Client: The target is the disulfide bond reductase DsbH from Chlamydia pneumoniae: ARRRASGENLQQTRPIAAANLQWESYAEALEHSKQDHKPICLFFTGSDWCMWCIKMQDQILQSSEFKHFAGVHLHMVEVDFPQKNHQPEEQRQKNQELKAQYKVTGFPELVFIDAEGKQLARMGFEPGGGAAYVSKVKSALKLR

The starting antibody Fv, numbered sequentially along each chain, is: VH: QVQLQESGPGLVKPSETLSLTCTVSGFIDDDSLDHWVRQAPGKGLEWLGVIITSDYRAYNTPFTSRLTISVDTSKNQFSLKLSSVTAADTAVYYCARQEYRGSDHWGQGTLVTVSS VL: EIVLTQSPDFQSVTPKEKVTITCRASQSVEDQLHWYQQKPDQSPKLLIKHASTLESGIPSRFSGSGSGTDFTLTINSLEAEDAATYYCQQAFSDRLTFGQGTKLEIK

Folding the sequences together gives this model.
């Protein structure tokens, strides 16, 4: 489960419902992408320390627009670099390898790849909210 | 451009609650991080807390039991409440907005004195 | 908590000299280290972001360097208007901290 810094939860309901993001392991995402040809979205993040990463996750990735888009078009993989929560050494090493492979130098960053690991696009935090973000991702991936 | 201004009582009695509001001119949007920082007379800067999203805040550890930061987007305001104050809480209080890959913006600061 | 220790605490300097201020973090903050200038009775002003990126409008005599745990702010050819207190600040974690400050005065 994702973690938040200390503070309060503000409960808000909206009429639009979207299925929660399905987070896959890197290996699962590769296998599924080979079968259905959907891009893989690698989310490079510092889930328990990176303020802009936390903002992106809560404001963009958890938006109804992004959740719907990702459920239809993407395999989502979290590539996390926590500072407070324990991370198994094997997972830490794999995430560091991915960071090096795609030359990620700052967080947050989405890197979109195909089933062969070829980079299709990348995009960091963008202002304007979830709907605007999805439009930019669609353009970057050359989707309708 | 974005301007921030702190407001609230300049004098607070010990054991009471210090309450400040930061009014942001222009749009309040979800694209920034909003902070409270204070500075006791003659001392350095001390970070108090940040609003990361409307429902996610982080607080400096010594203040977690006494500090509440809140936001009212309809009024373009965010606020600070610090309970059970003592003379050690006398300081200039600043609000600040940090933009992604951009400048930050600071209010002019407001002195709050804790005295009987 | 990430502690930032600046050196020196105070320095009296002559105009036109090069001034170096250091900031050491108790653990790596990668490049998430920022430098602020604060003049008496004024709000802090951002000088350098992400260790080495000069903020728009800041004179080029200011520069920053470093990564990880050791960072340096340099003022080449000090001007009288640079008399101020300088703070480093890390934004690597969601519990931001400032260094204790370095006060520069003109000799």
């Amino acid at each position: 489960a994702r973690r938040r810094a200390s503070g309060e939860n503000l409960q808000q309901t909206r009429p639009i419902a979207a299925a929660n993001l399905q987070w896959e392991s890197y290996a699962e995402a590769l296998e599924h992408s080979k079968q259905d040809h959907k891009p893989i979205c690698l989310f490079f993040t510092g889930s328990d320390w990176c303020m802009w990463c936390i903002k992106m996750q809560d404001q963009i990735l958890q938006s109804s627009e992004f959740k719907h888009f990702a459920g239809v078009h993407l395999h989502m993989v979290e590539v996390d670099f926590p500072q407070k929560n324990h991370q198994p050494e094997e997972q830490r090493q794999k995430n560091q390898e991915l960071k090096a492979q795609y030359k990620v130098t700052g967080f947050p960053e989405l890197v979109f790849i195909d089933a062969e690991g070829k980079q299709l696009a990348r995009m960091g935090f963008e202002p304007g909210g979830g709907a605007a973000y999805v439009s930019k991702v669609k353009s970057a991936l050359k989707l309708r | 451009q974005v301007q921030l201004q702190e407001s609230g009582p300049g004098l607070v009695k010990p054991s009471e609650t210090l309450s400040l509001t930061c009014t942001v001119s222009g749009f309040i949007d979800d694209d920034s991080l909003d902070h409270w920082v204070r500075q006791a007379p003659g001392k350095g800067l001390e970070w108090l807390g940040v609003i990361i999203t409307s429902d996610y805040r982080a607080y400096n550890t010594p203040f977690t039991s006494r500090l509440t930061i809140s936001v009212d987007t309809s009024k373009n305001q965010f606020s600070l409440k610090l309970s059970s104050v003592t003379a050690a809480d006398t300081a200039v209080y600043y609000c600040a907005r940090q933009e992604y890959r951009g400048s930050d913006h600071w209010g002019q600061g407001t002195l709050v004195t804790v005295s009987s | 908590e990430i502690v930032l220790t600046q050196s020196p605490d105070f320095q009296s300097v002559t105009p036109k000299e090069k001034v170096t201020i250091t900031c050491r973090a108790s653990q790596s903050v990668e490049d998430q280290l920022h430098w602020y200038q604060q003049k008496p009775d004024q709000s802090p002003k951002l000088l350098i972001k992400h260790a080495s990126t000069l903020e728009s409008g800041i004179p080029s005599r200011f520069s920053g360097s470093g990564s990880g745990t050791d960072f340096t702010l340099t003022i080449n050819s000090l001007e009288a208007e640079d008399a101020a207190t300088y703070y480093c600040q890390q934004a690597f974690s969601d519990r931001l901290t400032f260094g204790q400050g370095t006060k520069l005065e003109i000799k």

Consultant: Every structure here, and every verdict on whether binding rises, falls or holds, is computed rather than measured.

Client: What is the net effect on binding of heavy Leu33→Phe + heavy Tyr56→Gln + light Phe92→Asp? The leucine lies against target Met51, Trp52 and Lys55, the tyrosine against target Ile54, and the phenylalanine against target Trp49 and Gln83.

Consultant: A predicted net loss, so the starting design remains the parent. Heavy Phe33 keeps the same neighbors, but the antibody shifts, and the two polar replacements only graze target Ile54 and Trp49. Lost aromatic packing or crowding at heavy 33 could be responsible.

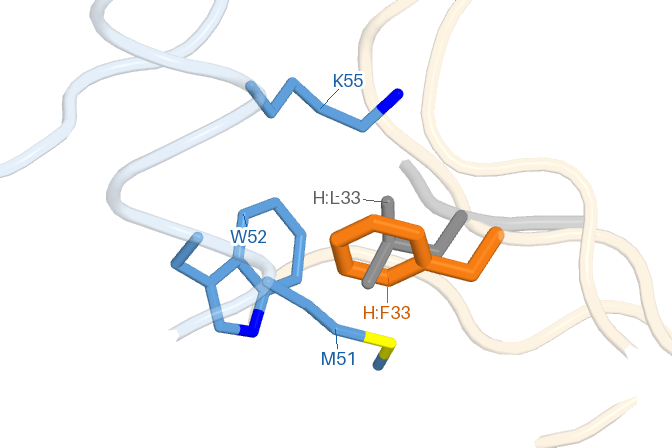
Heavy Leu33→Phe beside target Met51, Trp52 and Lys55, with the old side chain gray, the new one orange and target residues blue. Dashes in these pictures mark polar contacts in a single prediction; the description keeps to bonds found in a majority of the models.

Client: Tell me whether heavy Tyr100→Ser affects binding. This CDR-H3 tyrosine rests on target Trp52 and Phe125.

Consultant: It doesn't appear to in the predictions, and the parent stays. In a shifted pose, serine still meets both aromatic residues, which suggests that a large ring is dispensable here.

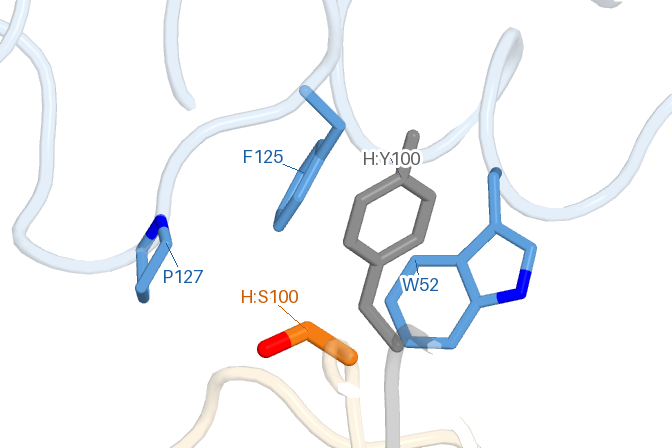
Heavy Tyr100→Ser with target Trp52, Phe125 and Pro127.

Client: Is heavy Asp30→Thr worth synthesizing for tighter binding? The CDR-H1 aspartate touches target Gln59, and its backbone hydrogen-bonds to target Lys55.

Consultant: Probably not; predicted binding looks unchanged. Threonine gives up the Gln59 contact but keeps the bond to target Lys55, as one might expect of a bond made by the main chain.

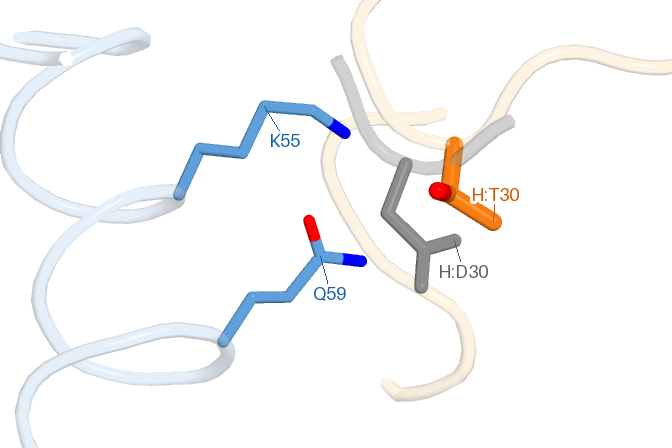
Heavy Asp30→Thr with target Lys55 and Gln59.

Client: Is binding lost with heavy Thr53→Gln? This CDR-H2 threonine sits against Asp58 and Gln59 on a target helix.

Consultant: Yes, predicted binding declines. Glutamine keeps only target Asp58, the pose moves, and heavy Asp30 switches its backbone bond from target Lys55 to Gln59. A longer polar side chain may sit poorly against this helix.

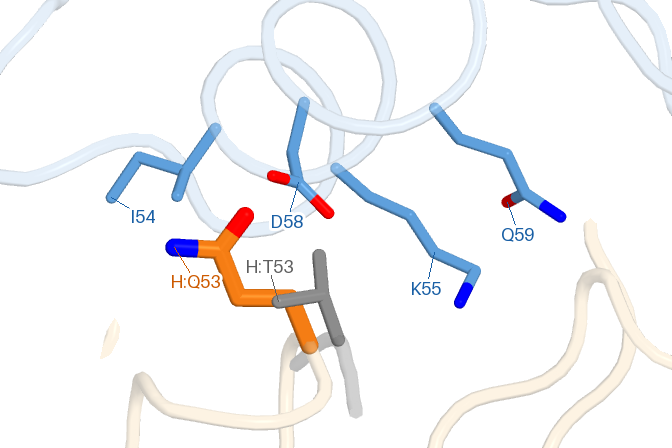
Heavy Thr53→Gln with target Ile54, Lys55, Asp58 and Gln59.

Client: What is the net effect of heavy Asp31→Ile + heavy Tyr59→Thr + light Gln27→Ser? The aspartate touches target Pro127 and hydrogen-bonds to the backbone of target Gly128. The tyrosine has no stable contact, and the glutamine grazes target Gln83.

Consultant: No net effect is predicted. Heavy Ile31 loses the hydrogen bond and lies against target Phe125 and Pro127 as the pose shifts. Nonpolar contact with that loop may make up for the lost bond.

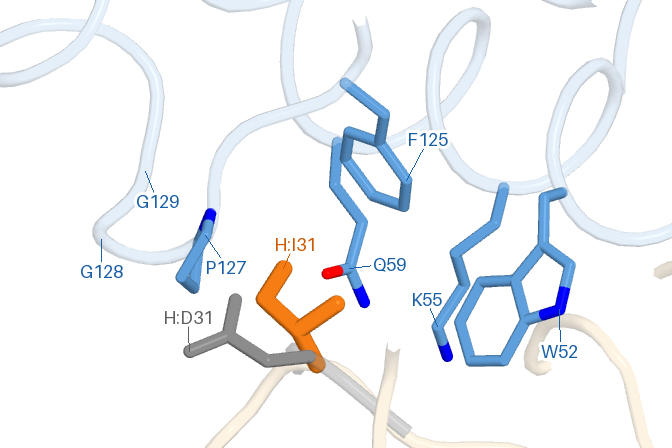
Heavy Asp31→Ile with target Phe125, Pro127 and Gly128.

Client: Does heavy Tyr56→His + heavy Arg57→Leu + heavy Tyr100→Met affect binding? The first tyrosine contacts target Ile54, the second target Trp52 and Phe125, and the arginine has no regular partner.

Consultant: Apparently not, by the predictions. The pose changes, with heavy His56 keeping target Ile54 and adding a hydrogen bond to target Asp58, while heavy Leu57 stays unengaged. Heavy Met100 meets both aromatics, again suggesting a tolerant position.

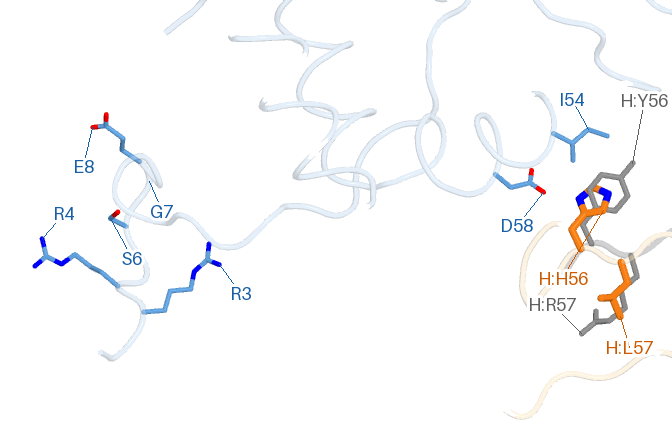
Heavy Tyr56→His + heavy Arg57→Leu with target Ile54, Asp58 and N-terminal residues.

Client: Would heavy Tyr56→Gln + light Phe92→Gln + light Ser93→Leu be worth making? On the target, the tyrosine covers Ile54, the phenylalanine covers Trp49 and Gln83, and the serine brushes Trp49 and Met51.

Consultant: Probably not; modelled binding is about level. Heavy Gln56 makes little contact, but light Gln92 holds target Trp49 and light Leu93 takes over target Gln83. In the shifted pose, light Asp94 loses its salt bridge to target Lys84 while heavy Trp47 reaches target Met51, so gains and losses may cancel.

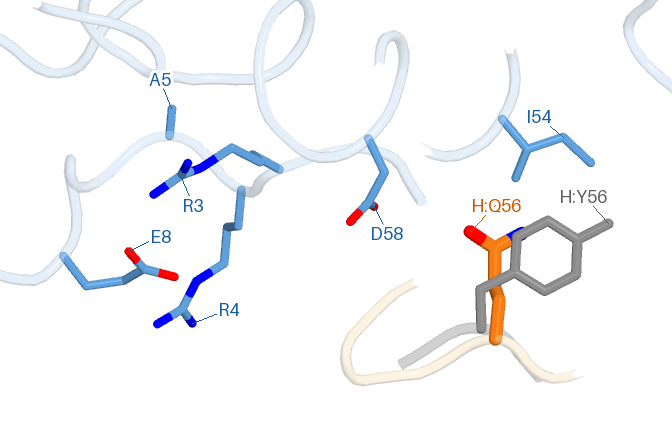
Heavy Tyr56→Gln with target Ile54 and Asp58.

Client: Is binding lost with light Phe92→Gly alone? That removes the CDR-L3 ring lying on target Trp49 and Gln83.

Consultant: No, a gain is predicted, and this candidate becomes the parent. The glycine backbone hydrogen-bonds to target Gln83, and the antibody resettles. Heavy Trp47 meets target Met51, heavy Gln98 meets target Trp52, and heavy Thr53 bonds to target Asp58, although light Asp94 loses its backbone bond to target Trp49. Removing the side chain probably gives the loop room or flexibility, letting the rest of the interface seat better.

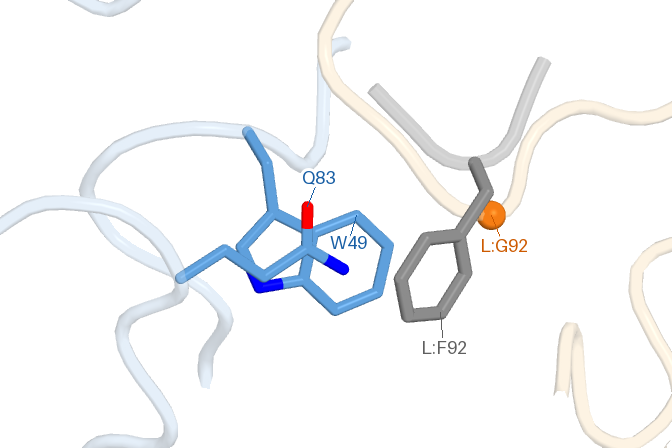
Light Phe92→Gly with target Trp49 and Gln83.

Client: What is the net effect when this parent takes heavy Thr53→Leu? The threonine now touches target Lys55, Asp58 and Gln59, hydrogen-bonding to the aspartate.

Consultant: None is predicted, so threonine stays. Leucine keeps all three neighbors without the hydrogen bond, which suggests that fit against the helix matters more than the hydroxyl.

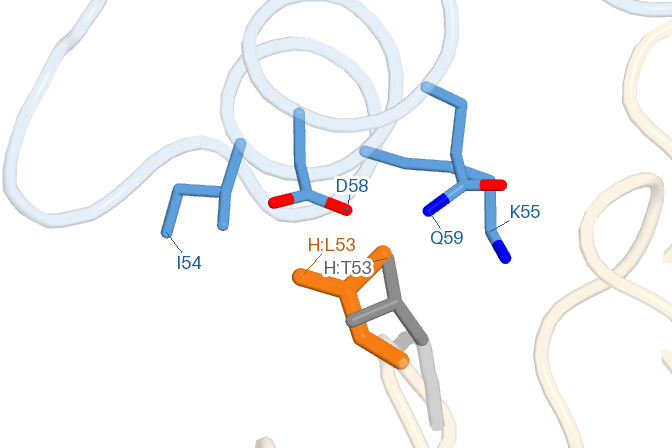
Heavy Thr53→Leu with target Lys55, Asp58 and Gln59.

Client: Tell me whether heavy Asp30→Glu + heavy Glu99→Asp + light Asp31→Asn affects binding. Heavy Asp30 bonds to target Lys55 and Gln59, heavy Glu99 skims target Trp52, and light Asp31 skims target Thr105.

Consultant: It seems to: predicted binding improves, and all three substitutions enter the parent. Heavy Glu30 has no persistent contact in this model, and the other two remain marginal. Heavy Tyr100 gains target Pro127, but other packing is lost, so the contacts don't explain the improvement.

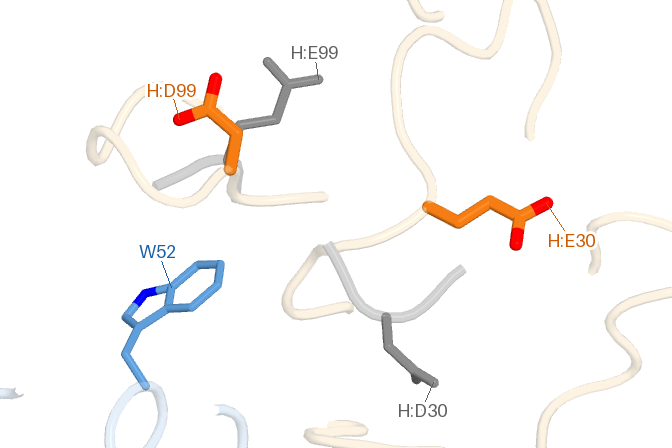
Heavy Asp30→Glu + heavy Glu99→Asp with target Trp52, the old binder laid onto the new pose.

Client: Is heavy Leu33→Phe + heavy Tyr56→Gln + light Arg95→Gln worth synthesizing? The leucine contacts target Met51 and Trp52, the tyrosine target Ile54 and Asp58, and the arginine nothing consistently.

Consultant: No, it is predicted to bind far worse. Heavy Phe33 adds target Lys55, but heavy Ile52 and Thr53 lose their packing on that lysine as the pose moves. Heavy Gln56 scarcely reaches target Ile54, and light Gln95 stays free. Since heavy Gln56 also appears in a neutral candidate, suspicion falls on the bulkier phenylalanine, though nothing isolates it.

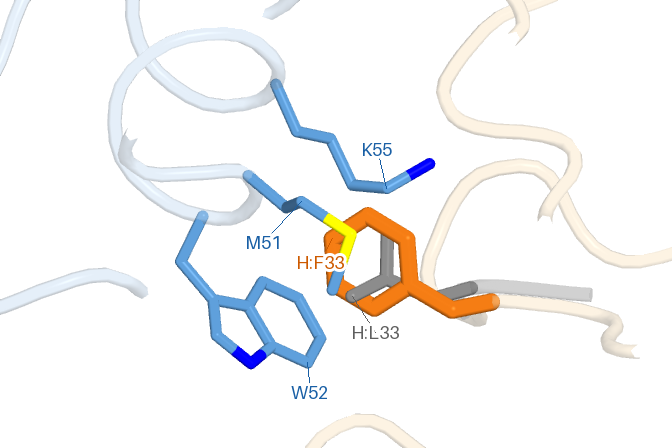
Heavy Leu33→Phe with target Met51, Trp52 and Lys55.

Client: Is binding lost with heavy Tyr56→Ile + heavy Gln98→Asp + light Arg95→Val? The tyrosine lies on target Ile54 and Asp58, the glutamine just reaches target Trp52, and the arginine is unengaged.

Consultant: No, it is predicted to hold, and the parent stays. Heavy Ile56 keeps both neighbors and adds target Gln12, heavy Asp98 hydrogen-bonds to target Trp52, and light Val95 touches target Asn9. An aliphatic side chain seems able to supply the tyrosine's packing.

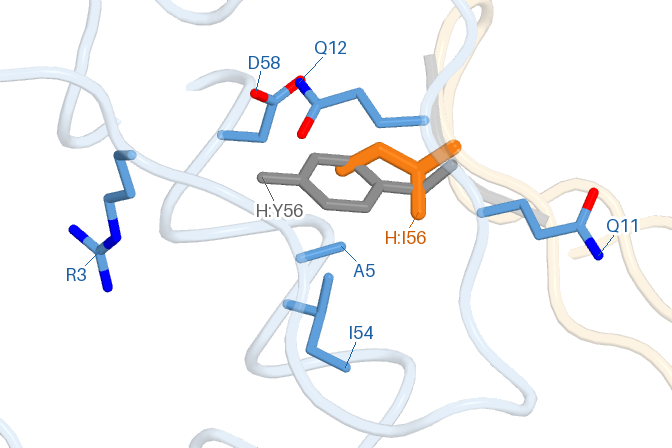
Heavy Tyr56→Ile with target Gln12, Ile54 and Asp58.

Client: What is the net result of heavy Ala58→Tyr + light Glu30→Ser + light Leu96→Val? The alanine has no lasting contact, the glutamate forms a salt bridge with target Lys99, and the leucine touches target Met51.

Consultant: No net change in computed binding. Heavy Tyr58 reaches target Met51 and Ile54 and bonds to the backbone of target Asp48. However, the salt bridge disappears and the shorter light Val96 hardly meets the methionine, plausibly offsetting that gain.

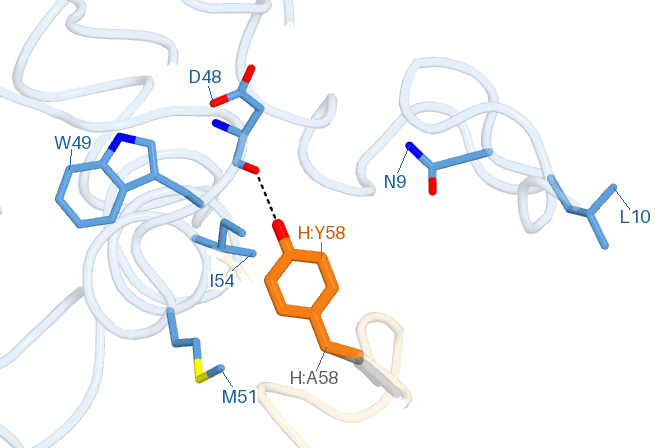
Heavy Ala58→Tyr with target Asp48, Met51 and Ile54.

Client: Does light Asp94→Ser affect binding? The aspartate rests against target Trp49 and Lys84, forming a salt bridge with the lysine.

Consultant: It isn't predicted to. Serine keeps target Trp49 and hydrogen-bonds to target Lys84 and Ser6, so a small neutral polar group apparently serves as well as the charge.

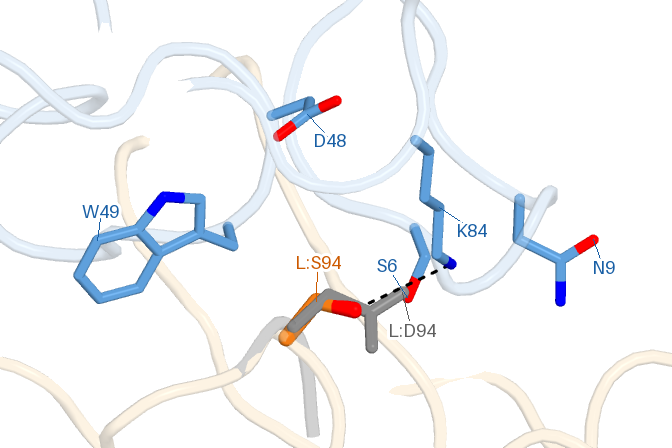
Light Asp94→Ser with target Ser6, Trp49 and Lys84.

Client: For tighter binding, should I make heavy Tyr56→Ile + heavy Tyr100→Ser + light Asp94→Ser? Their present target partners are, respectively, Ile54 and Asp58; Trp52, Phe125 and Pro127; and Trp49 and Lys84.

Consultant: Probably not; expected binding is unchanged. The smaller residues let go of target Pro127 and Lys84 but retain the others, and add target Ala5 and Asn9. Preserving most of the hydrophobic contacts may be enough to break even.

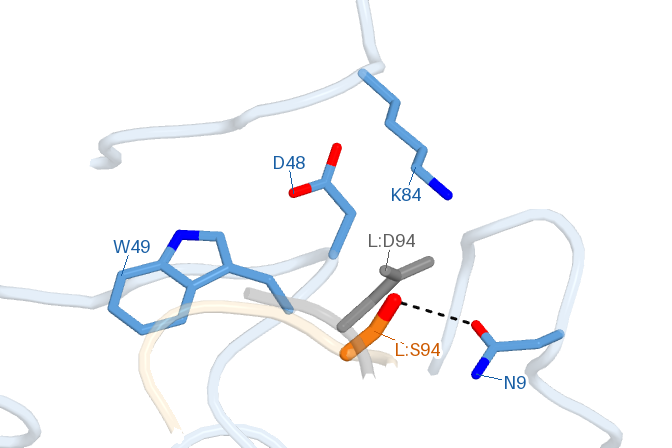
Light Asp94→Ser with target Asn9, Trp49 and Lys84.

Client: Is binding lost with heavy Gln98→Trp + light Glu30→Asp + light Gly92→Thr? The glutamine grazes target Trp52, the glutamate pairs with target Lys99, and the glycine bonds to target Gln83.

Consultant: Yes, predicted binding declines sharply. Heavy Trp98 adds bulk with hardly any contact, the shorter light Asp30 loses the salt bridge, and light Thr92 loses the backbone bond. The pose shifts and heavy Trp47 leaves target Met51. A branched residue at light 92 may undo the glycine's benefit, but any of the three could contribute.

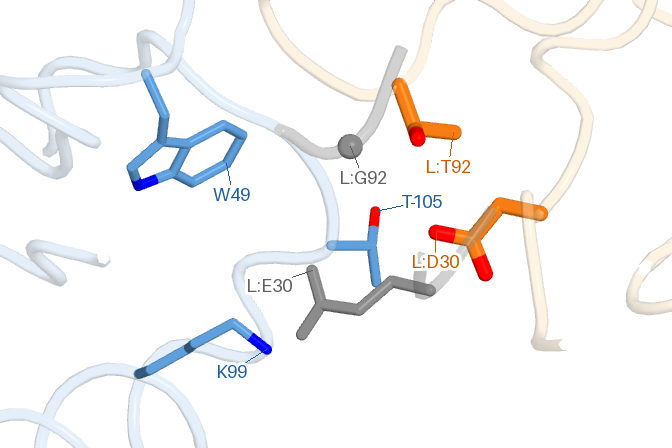
Light Gly92→Thr + light Glu30→Asp with target Trp49, Lys99 and Thr105.

Client: What is the net effect of heavy Tyr56→Ile + heavy Ala58→Leu + heavy Asp99→Thr? The tyrosine meets target Ile54 and Asp58, the alanine lacks a partner, and the aspartate brushes target Trp52.

Consultant: No net effect is computed. Heavy Ile56 preserves both contacts, heavy Leu58 reaches target Met51, and heavy Thr99 remains peripheral. Packing on target Pro127 and Lys84 is lost elsewhere, perhaps balancing the additions.

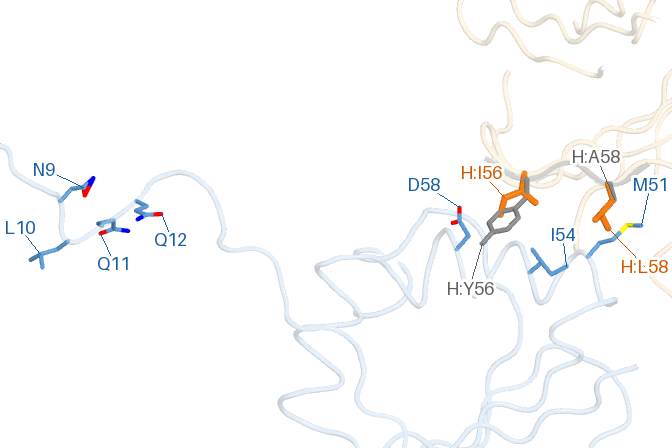
Heavy Tyr56→Ile + heavy Ala58→Leu with target Met51, Ile54 and Asp58.

Client: Tell me whether heavy Ser32→Phe + heavy Tyr56→Ile + light Asp94→Ser affects binding. The serine's backbone bonds to target Lys55, the tyrosine touches target Ile54 and Asp58, and the aspartate target Trp49 and Lys84.

Consultant: It seems to: predicted binding improves slightly, making this the parent. Heavy Phe32 and Ile56 keep the earlier contacts, light Ser94 retains only target Trp49, and heavy Glu30 settles against target Gln59. The latter two substitutions also occur in neutral candidates, which hints at the phenylalanine, but it is never isolated and its ring shows no contact that explains the gain.

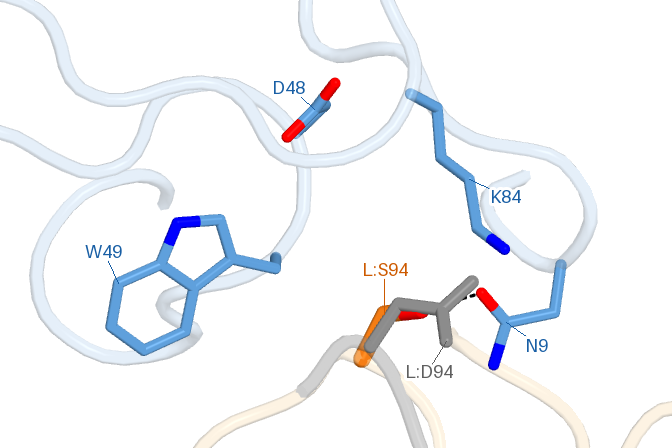
Light Asp94→Ser with target Asp48, Trp49 and Lys84.

Client: Is heavy Thr53→Glu + heavy Ile56→Trp + light Gly92→Asn worth synthesizing? The threonine lies along target Lys55, Asp58 and Gln59, the isoleucine on target Ile54 and Asp58, and the glycine bonds to target Gln83.

Consultant: No, it is expected to bind far worse. Heavy Glu53 gains a salt bridge to target Lys55, heavy Trp56 covers target Met51 and Ile54, and light Asn92 keeps the backbone bond. Yet the antibody moves, breaking the bonds from heavy Glu30 to target Lys55 and from heavy Asp31 to target Gly128. Three larger side chains probably disturb the overall fit more than their new contacts repay.

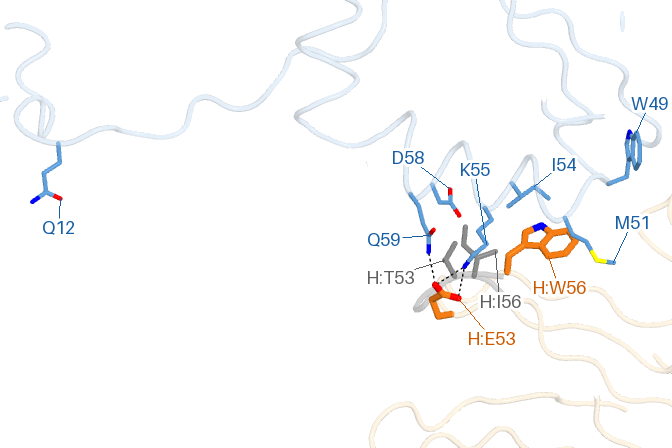
Heavy Ile56→Trp + heavy Thr53→Glu with target Met51, Ile54, Lys55, Asp58 and Gln59.

Client: Which design is best overall?

Consultant: The one carrying heavy Asp30→Glu + heavy Ser32→Phe + heavy Tyr56→Ile + heavy Glu99→Asp + light Asp31→Asn + light Phe92→Gly + light Asp94→Ser. It is predicted to bind far better than the start, with a confidently modelled interface: VH: QVQLQESGPGLVKPSETLSLTCTVSGFIDEDFLDHWVRQAPGKGLEWLGVIITSDIRAYNTPFTSRLTISVDTSKNQFSLKLSSVTAADTAVYYCARQDYRGSDHWGQGTLVTVSS VL: EIVLTQSPDFQSVTPKEKVTITCRASQSVENQLHWYQQKPDQSPKLLIKHASTLESGIPSRFSGSGSGTDFTLTINSLEAEDAATYYCQQAGSSRLTFGQGTKLEIK

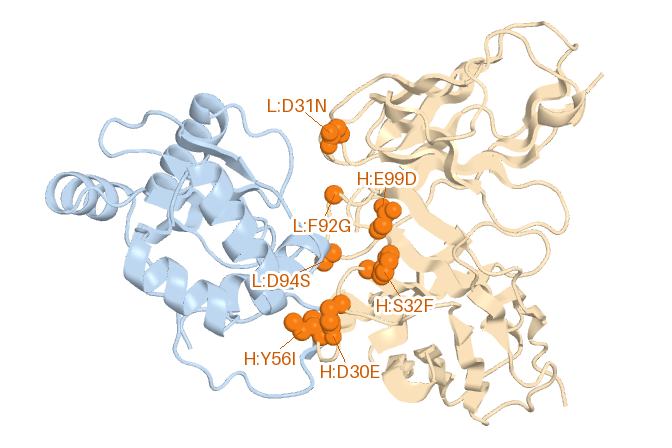
The final complex, with the target pale blue, the binder pale orange and side chains that differ from the start as orange spheres.

Client: What does this target want from a binder?

Consultant: The predictions favor hydrophobic cover over target Met51, Trp52 and Ile54. Heavy Leu33, Trp47, Val50 and Ile52 and light Leu96 surround the methionine, while isoleucine or tyrosine at heavy 56 covers target Ile54. Heavy Tyr100 meets target Trp52 and Phe125, though serine and methionine are tolerated there. Heavy 53 suits threonine or leucine.

Polar contacts frame that patch. The backbones of heavy 30, 32 and 52 bond to target Lys55, heavy Asp31 bonds to target Gly128, and light Glu30 pairs with target Lys99. Serine or aspartate at light 94 sits against target Trp49. The clearest preference is glycine at light 92, beside target Gln83, the only substitution predicted to help on its own.

The predictions argue against glutamine at heavy 53. Less certainly, because these come in combinations, they also disfavor glutamate there, phenylalanine at heavy 33, and threonine or asparagine in place of light Gly92. Overall, they favor leaving the loops room to seat over adding bulk for extra contacts.